A tyrosine, in a loop that also carries a proline and two isoleucines, marked this site on a HIT family protein. The starting binder was a helical minibinder of 87 residues.

Target sequence: MVNYMCIFCEGISENQKLLETQYFYVVYDIDPIQYGHLLIISNNHFEDIRDLEEDVCLELFKIEKYLISILEDVFKVDGVTIVRNNGNIMDEGLHFHQHMIPRYERDGFWDNVKTSGRKIDTRSLKNKIQEYKKVMK

Starting binder: SLKYQLAKLDMIISKAEQRVADNPEKISEEVKQELAEIRQMLESIQADFDAMDPKSEAAQRAIFLKIRDLIEILAFTTQAILQQAAQ

Here is the predicted structure of the unmutated complex.
């Protein structure tokens, strides 16, 4: 599905695409946290990881490995943090995308995270997670 | 919406402008000039958006394509600013 007013469907020029595969393309983030901050963006308008078929997910993982290898082996970053917003916290006017953020020792990435005080009942969460074998049969 | 996208671009450009202002000797004149041109592009797009018939799909599409052109240039400029500021 294509959304004509979605930036990731129609608002990214071919010149920006560093890589394009069957299901994804790769660009620089326009609001980078660190130099080399990339996005892996789905070609089609999916909004959530749960919408992707298994072959699409497999290609995503292959691209992740490839980009990590380039960043670590060629550009000598200390690692790569991968972040994806799923659900209503994803910005409006976008679709499925994954951040690939170069990391360096003691770069402070996690030190400046601020959160609200809203909480989840962790015992209930544990119990629901442990239903996995029952649900996934 | 186009209005939301323009507001977000303004916020991203403002952040880049602040980073240049915080690191004036580190940022090249070429990159400063590119950012100034990007700001002018956004202002022009905003003016077109404010003046357009909000019901015209053709006008909305024309604005969207200008946003695409801005995003292309912005993507390279913001990476350059981060790299130079970190030196």
């Amino acid at each position: 599905m294509v959304n004509y007013m979605c930036i990731f469907c129609e608002g990214i020029s071919e010149n920006q695409k560093l890589l394009e595969t069957q299901y994804f393309y790769v660009v620089y983030d326009i609001d980078p946290i660190q130099y080399g901050h990339l996005l892996i963006i789905s070609n089609n308008h999916f909004e959530d990881i749960r919408d992707l078929e298994e072959d699409v997910c497999l290609e995503l993982f292959k691209i992740e490995k490839y980009l990590i290898s380039i960043l670590e082996d060629v550009f000598k970053v200390d690692g790569v943090t991968i972040v994806r917003n799923n659900g209503n916290i994803m910005d409006e006017g976008l679709h499925f995308h994954q951040h690939m953020i170069p990391r360096y020792e003691r770069d402070g990435f996690w030190d400046n995270v601020k959160t609200s005080g809203r909480k989840i009942d962790t015992r209930s969460l544990k119990n629901k997670i442990q239903e996995y074998k029952k649900v996934m049969k | 919406s186009l209005k939301y996208q323009l507001a977000k671009l303004d916020m991203i450009i403002s952040k880049a402008e602040q980073r240049v202002a915080d690191n004036p000797e580190k940022i090249s004149e070429e990159v400063k000039q590119e950012l100034a041109e990007i700001r002018q592009m956004l202002e022009s797009i905003q003016a077109d958006f404010d003046a357009m018939d909000p019901k015209s799909e053709a006008a909305q599409r024309a604005i969207f394509l200008k946003i695409r052109d801005l995003i292309e240039i912005l993507a390279f400029t913001t990476q350059a600013i981060l790299q130079q500021a970190a030196q």

Every structure and every effect on binding described here was computed, not measured.

The binder met the target with helices 1 and 3. Each mutant was made from the best design so far, called the parent sequence.

Introducing K to H at position 8, K to R at position 15 and I to A at position 71 lowered the binder's predicted affinity. On helix 1, histidine lost the salt bridge to target D91, while arginine kept the one to target D31. On helix 3, alanine no longer reached target I7. Either loss could have contributed.

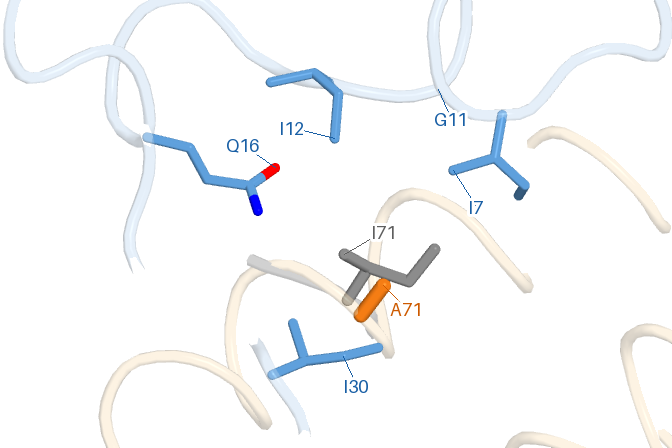
I to A at position 71, with the old side chain gray, the new one orange and target residues, including I7 and I30, blue. The close-ups each come from a single predicted structure, whose polar contacts are dashed; the text follows the consensus of the predictions, so the two can differ.

K to R at position 8, A to L at position 75 and L to S at position 82 gave weaker predicted binding than the parent sequence. Arginine preserved the bridge to target D91, and leucine gained packing against target Q16, Y28 and I30. The small, polar serine gave up target P32 and Q34, which may have outweighed that gain.

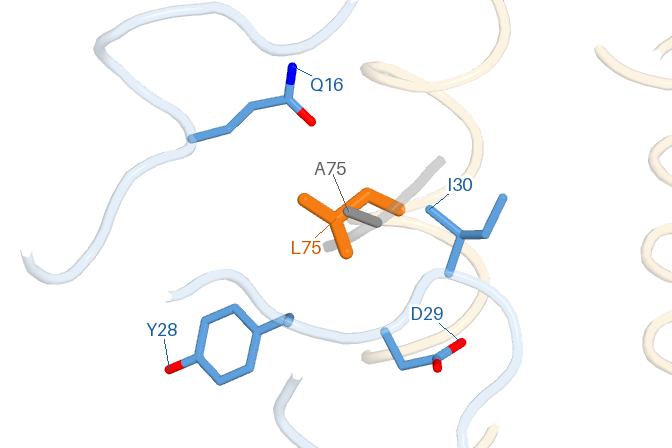
A to L at position 75, beside target Q16, Y28 and I30.

With L to H at position 2, K to R at position 8 and L to Y at position 74, modelled engagement faded. Positions 2 and 8 kept their partners, target M5 and D91. Tyrosine settled against target I30, but binder T78 lost its hydrogen bond to that residue's backbone, so the ring perhaps disturbed the local fit.

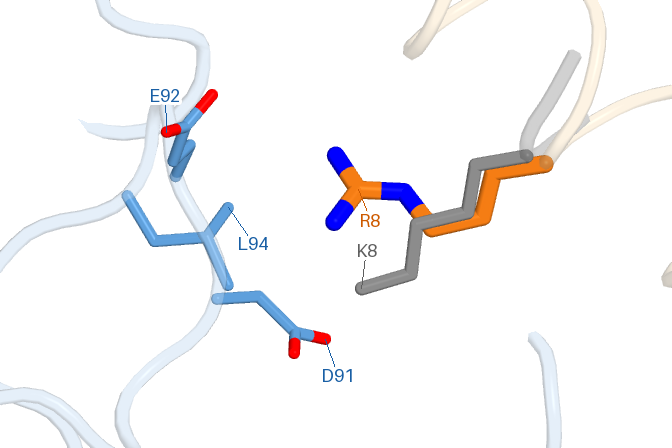
K to R at position 8, near target D91, E92 and L94.

The mutant with D to N at position 50, T to A at position 78 and L to V at position 82 was predicted to bind better, and became the parent sequence. Position 50, on helix 2, made no lasting contact. Alanine traded threonine's hydrogen bond and packing at target I30 for contact with P32, while valine kept target P32 and Q34 and added Y35. Smaller nonpolar side chains may have let helix 3 sit closer to this loop.

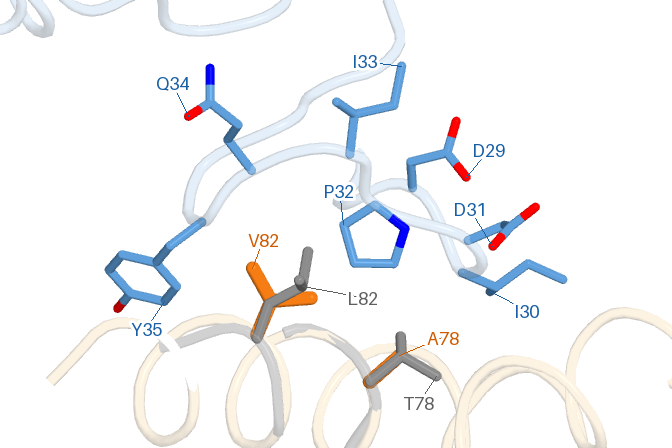
L to V at position 82 and T to A at position 78, along target D29 through Y35.

Within the binder, Q to Y at position 83 increased predicted affinity and was carried forward. Both residues lay against target Y35, but an aromatic ring probably offered it a broader packing surface than a flexible amide.

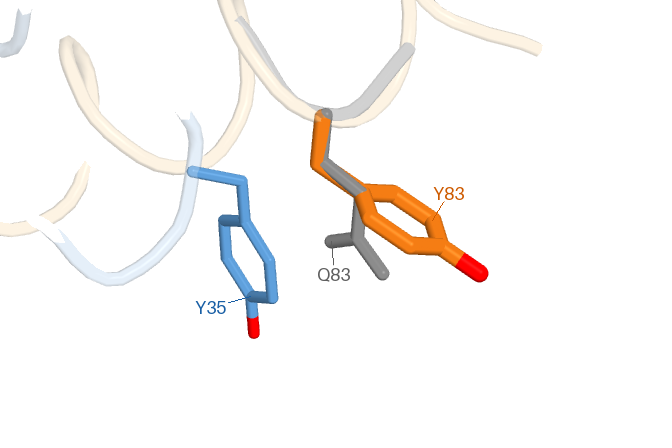
Q to Y at position 83, beside target Y35.

Introducing K to R at position 8 alone kept computed affinity about level, and the parent sequence stood. Either positive side chain formed the salt bridge with target D91.

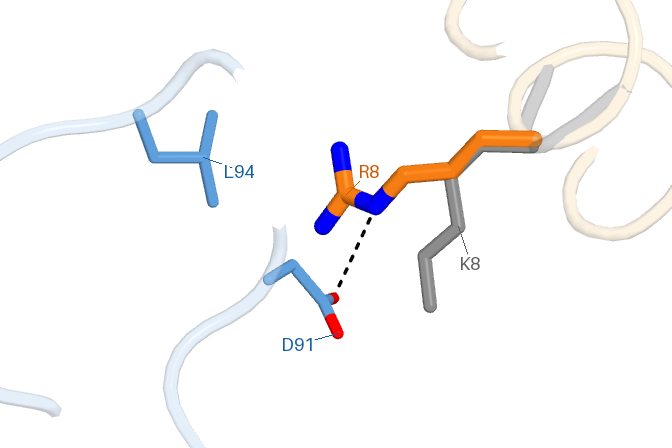
K to R at position 8, near target D91 and L94.

Against the parent sequence, Y to F at position 4, A to P at position 78 and Q to R at position 79 made predicted binding far weaker. Binder Q79 had hydrogen-bonded to the backbone of target D29, G36 and H37; arginine merely touched target Y28. Proline lost target P32 and may have distorted helix 3, while phenylalanine lacked the hydroxyl for bonding to target D91.

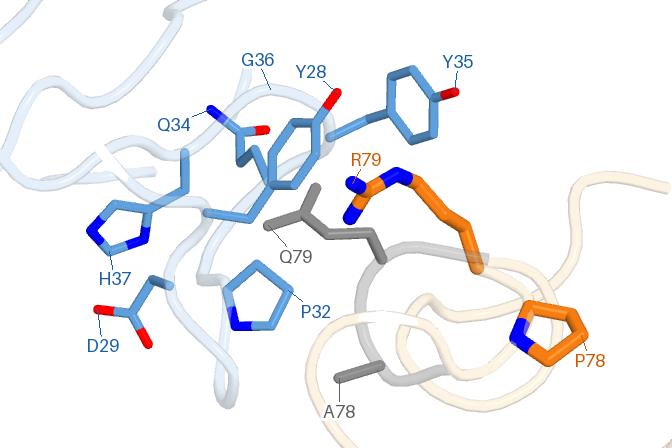
Q to R at position 79 and A to P at position 78, with target Y28, P32 and Y35.

With Q to Y at position 5, A to T at position 78 and I to V at position 81, modelled engagement remained steady, and none was kept. Tyrosine hydrogen-bonded to the backbone of target M5, I7 and G93, threonine regained target I30, and position 81 stayed out of contact. Binder Y4 lost its bond to target D91, possibly offsetting the gains.

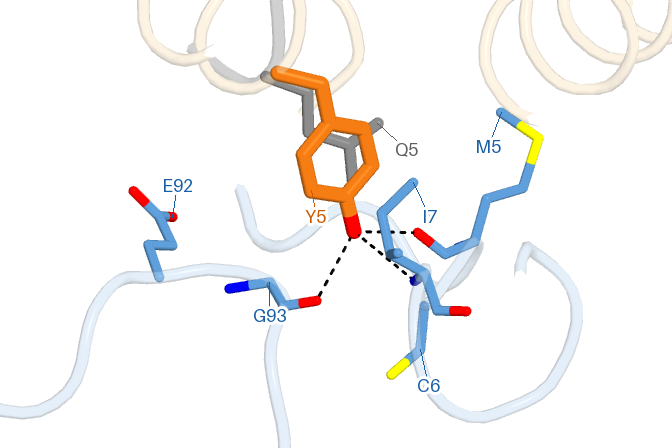
Q to Y at position 5, among target M5, I7 and G93.

Q to R at position 18 was computed to be a neutral replacement and was not retained. Neither side chain at this helix 1 position made lasting contact with the target.

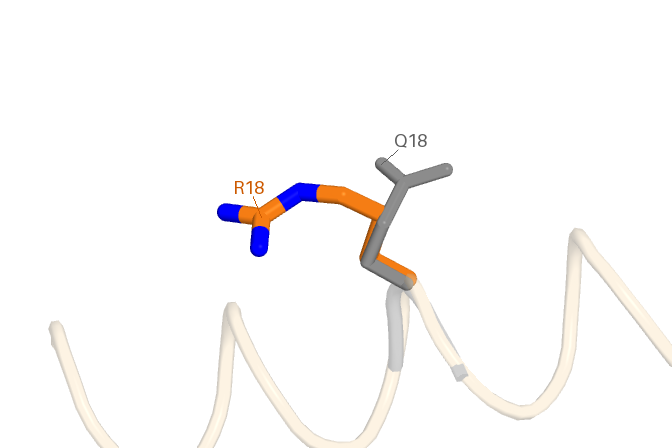
Q to R at position 18, with no target residue near enough to draw.

Together, Y to K at position 4, Q to M at position 60 and V to F at position 82 greatly decreased predicted affinity. Lysine exchanged the hydrogen bond to target D91 for a salt bridge to E92, methionine met target M5, and phenylalanine added target I33. These contacts did not explain so large a drop, although the bulky ring may have fitted the loop poorly.

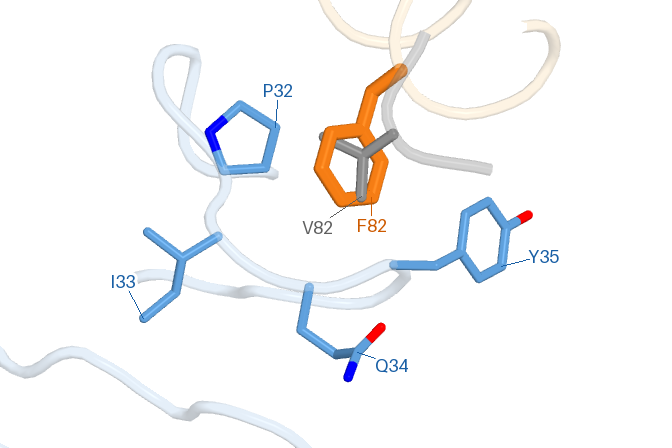
V to F at position 82, beside target P32, I33, Q34 and Y35.

Introducing Y to V at position 83 sharply lowered predicted affinity. Valine still touched target Y35, but binder Q79 no longer did. The short, branched side chain probably could not replace the ring's surface or support the neighbouring packing.

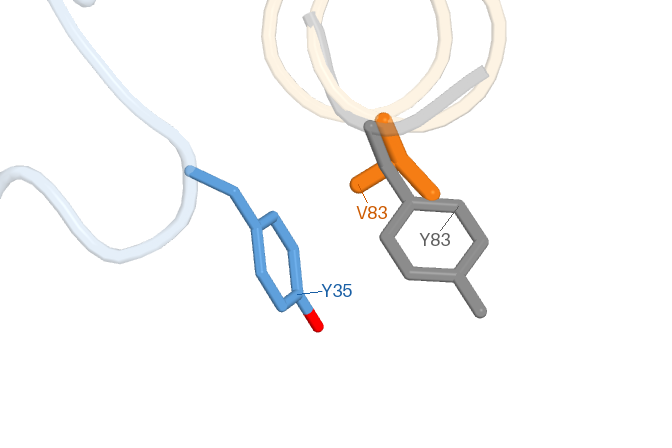
Y to V at position 83, beside target Y35.

K to R at position 8, M to R at position 11 and R to K at position 68 gave stronger predicted binding than the parent sequence, and all were carried forward. Binder R8 kept target D91 and added L94, while R11 had no stable partner. Where R68 had simply rested on target G11, lysine also reached E10 and S13 and hydrogen-bonded to the E10 backbone. Since R8 alone had been neutral, K68 was a plausible contributor, though never isolated.

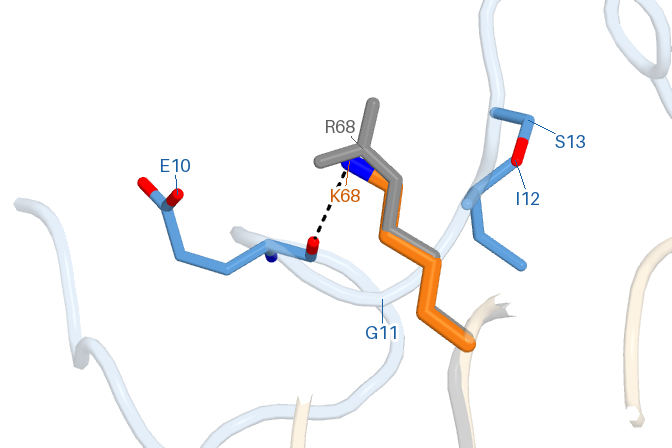
R to K at position 68, with target E10, G11 and S13.

With Y to F at position 4, R to N at position 8 and K to G at position 15, engagement was predicted to fade. Positions 4 and 8 lost their hydrogen bond and salt bridge to target D91, and glycine abandoned target D31. Binder R11 took over the D31 bridge, apparently without making up the difference.

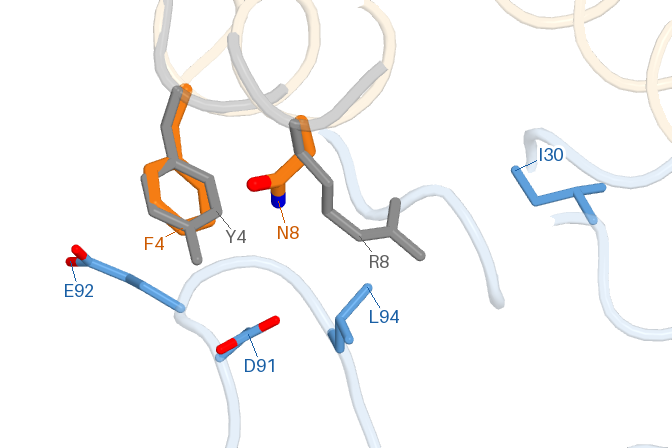
Y to F at position 4 and R to N at position 8, near target D91, E92 and L94.

The mutant with Q to R at position 60, E to V at position 72 and A to G at position 78 was computed to be a worse binder. Arginine found no partner. Valine kept target Q16 but could not make glutamate's hydrogen bonds to target S13 and N15. Glycine only grazed target P32 and may have loosened the helix.

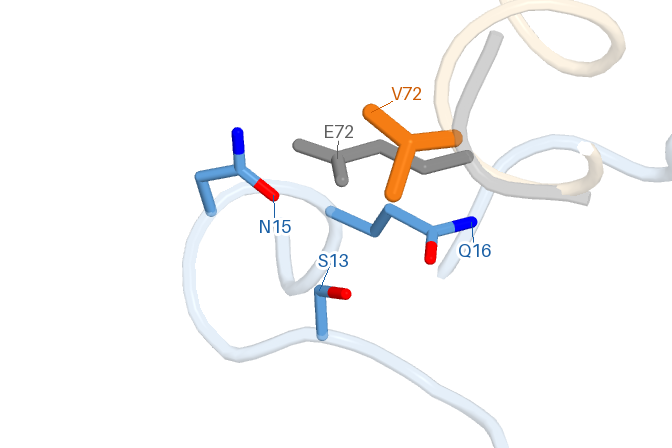
E to V at position 72, facing target S13, N15 and Q16.

Within the binder, R to M at position 8, K to R at position 68 and I to T at position 71 greatly decreased expected affinity. Uncharged methionine lost the bridge to target D91, arginine lost the backbone bond to target E10, and threonine kept target I30 but not I7. The polar and nonpolar losses probably added up.

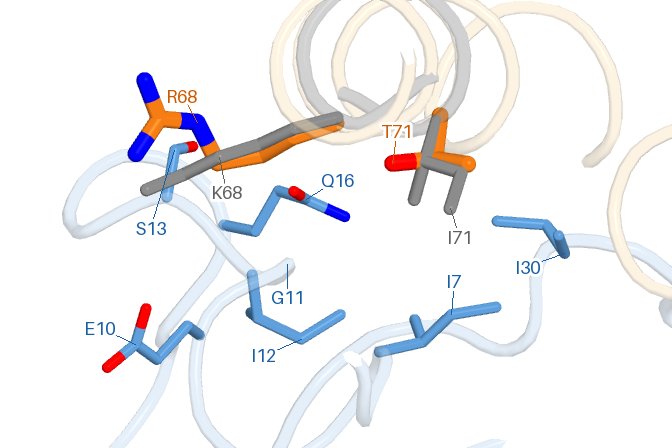
K to R at position 68 and I to T at position 71, with target I7, E10, G11 and I30.

Introducing Q to R at position 40, S to A at position 44 and I to V at position 81 left predicted affinity about the same, and the parent sequence stayed. The first two lay on helix 2, and none held a target contact before or after.

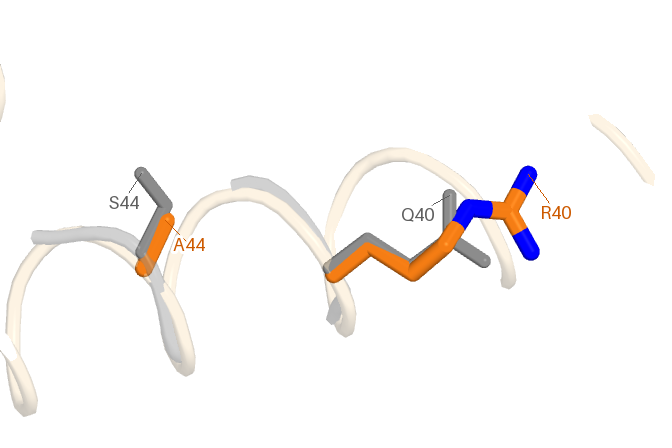
Q to R at position 40 and S to A at position 44, with no target residue in drawing range.

The best design combined R8, R11, N50, K68, A78, V82 and Y83. It was predicted to bind far better than the start, with a confidently modelled interface.

Final binder: SLKYQLARLDRIISKAEQRVADNPEKISEEVKQELAEIRQMLESIQADFNAMDPKSEAAQRAIFLKIKDLIEILAFTAQAIVYQAAQ

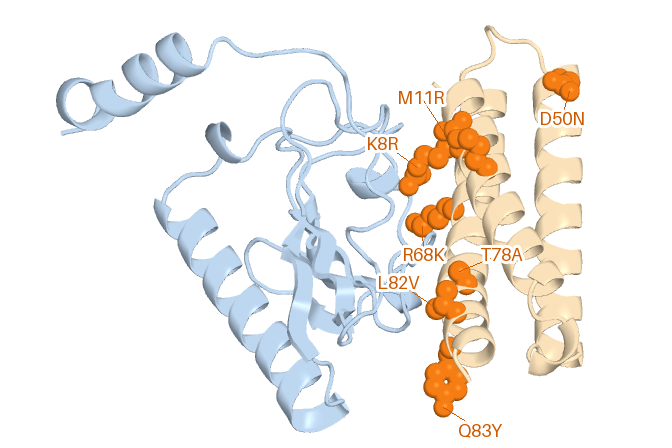
The final complex, with the target pale blue, the binder pale orange and side chains that differ from the start as orange spheres.

The predictions favored an aromatic ring at binder position 83 against target Y35, the preference best supported by single replacements. The other preferences rested mainly on combined replacements and contacts. Near target P32, they were for compact nonpolar residues at positions 78 and 82, with glutamine at 79 bonding to the target backbone. Earlier in helix 3, they were for lysine at 68, isoleucine at 71 and glutamate at 72; binder R61 and F64 also held the target's N-terminal stretch but were never varied. On helix 1, tyrosine at 4 and positive charges at 8 and 15 suited the target's acidic D91 and D31.

The predictions disfavored valine at 83, along with mutants that removed the bridge to target D91, shortened position 71, or placed valine at 72, proline or glycine at 78, arginine at 79, or serine or phenylalanine at 82.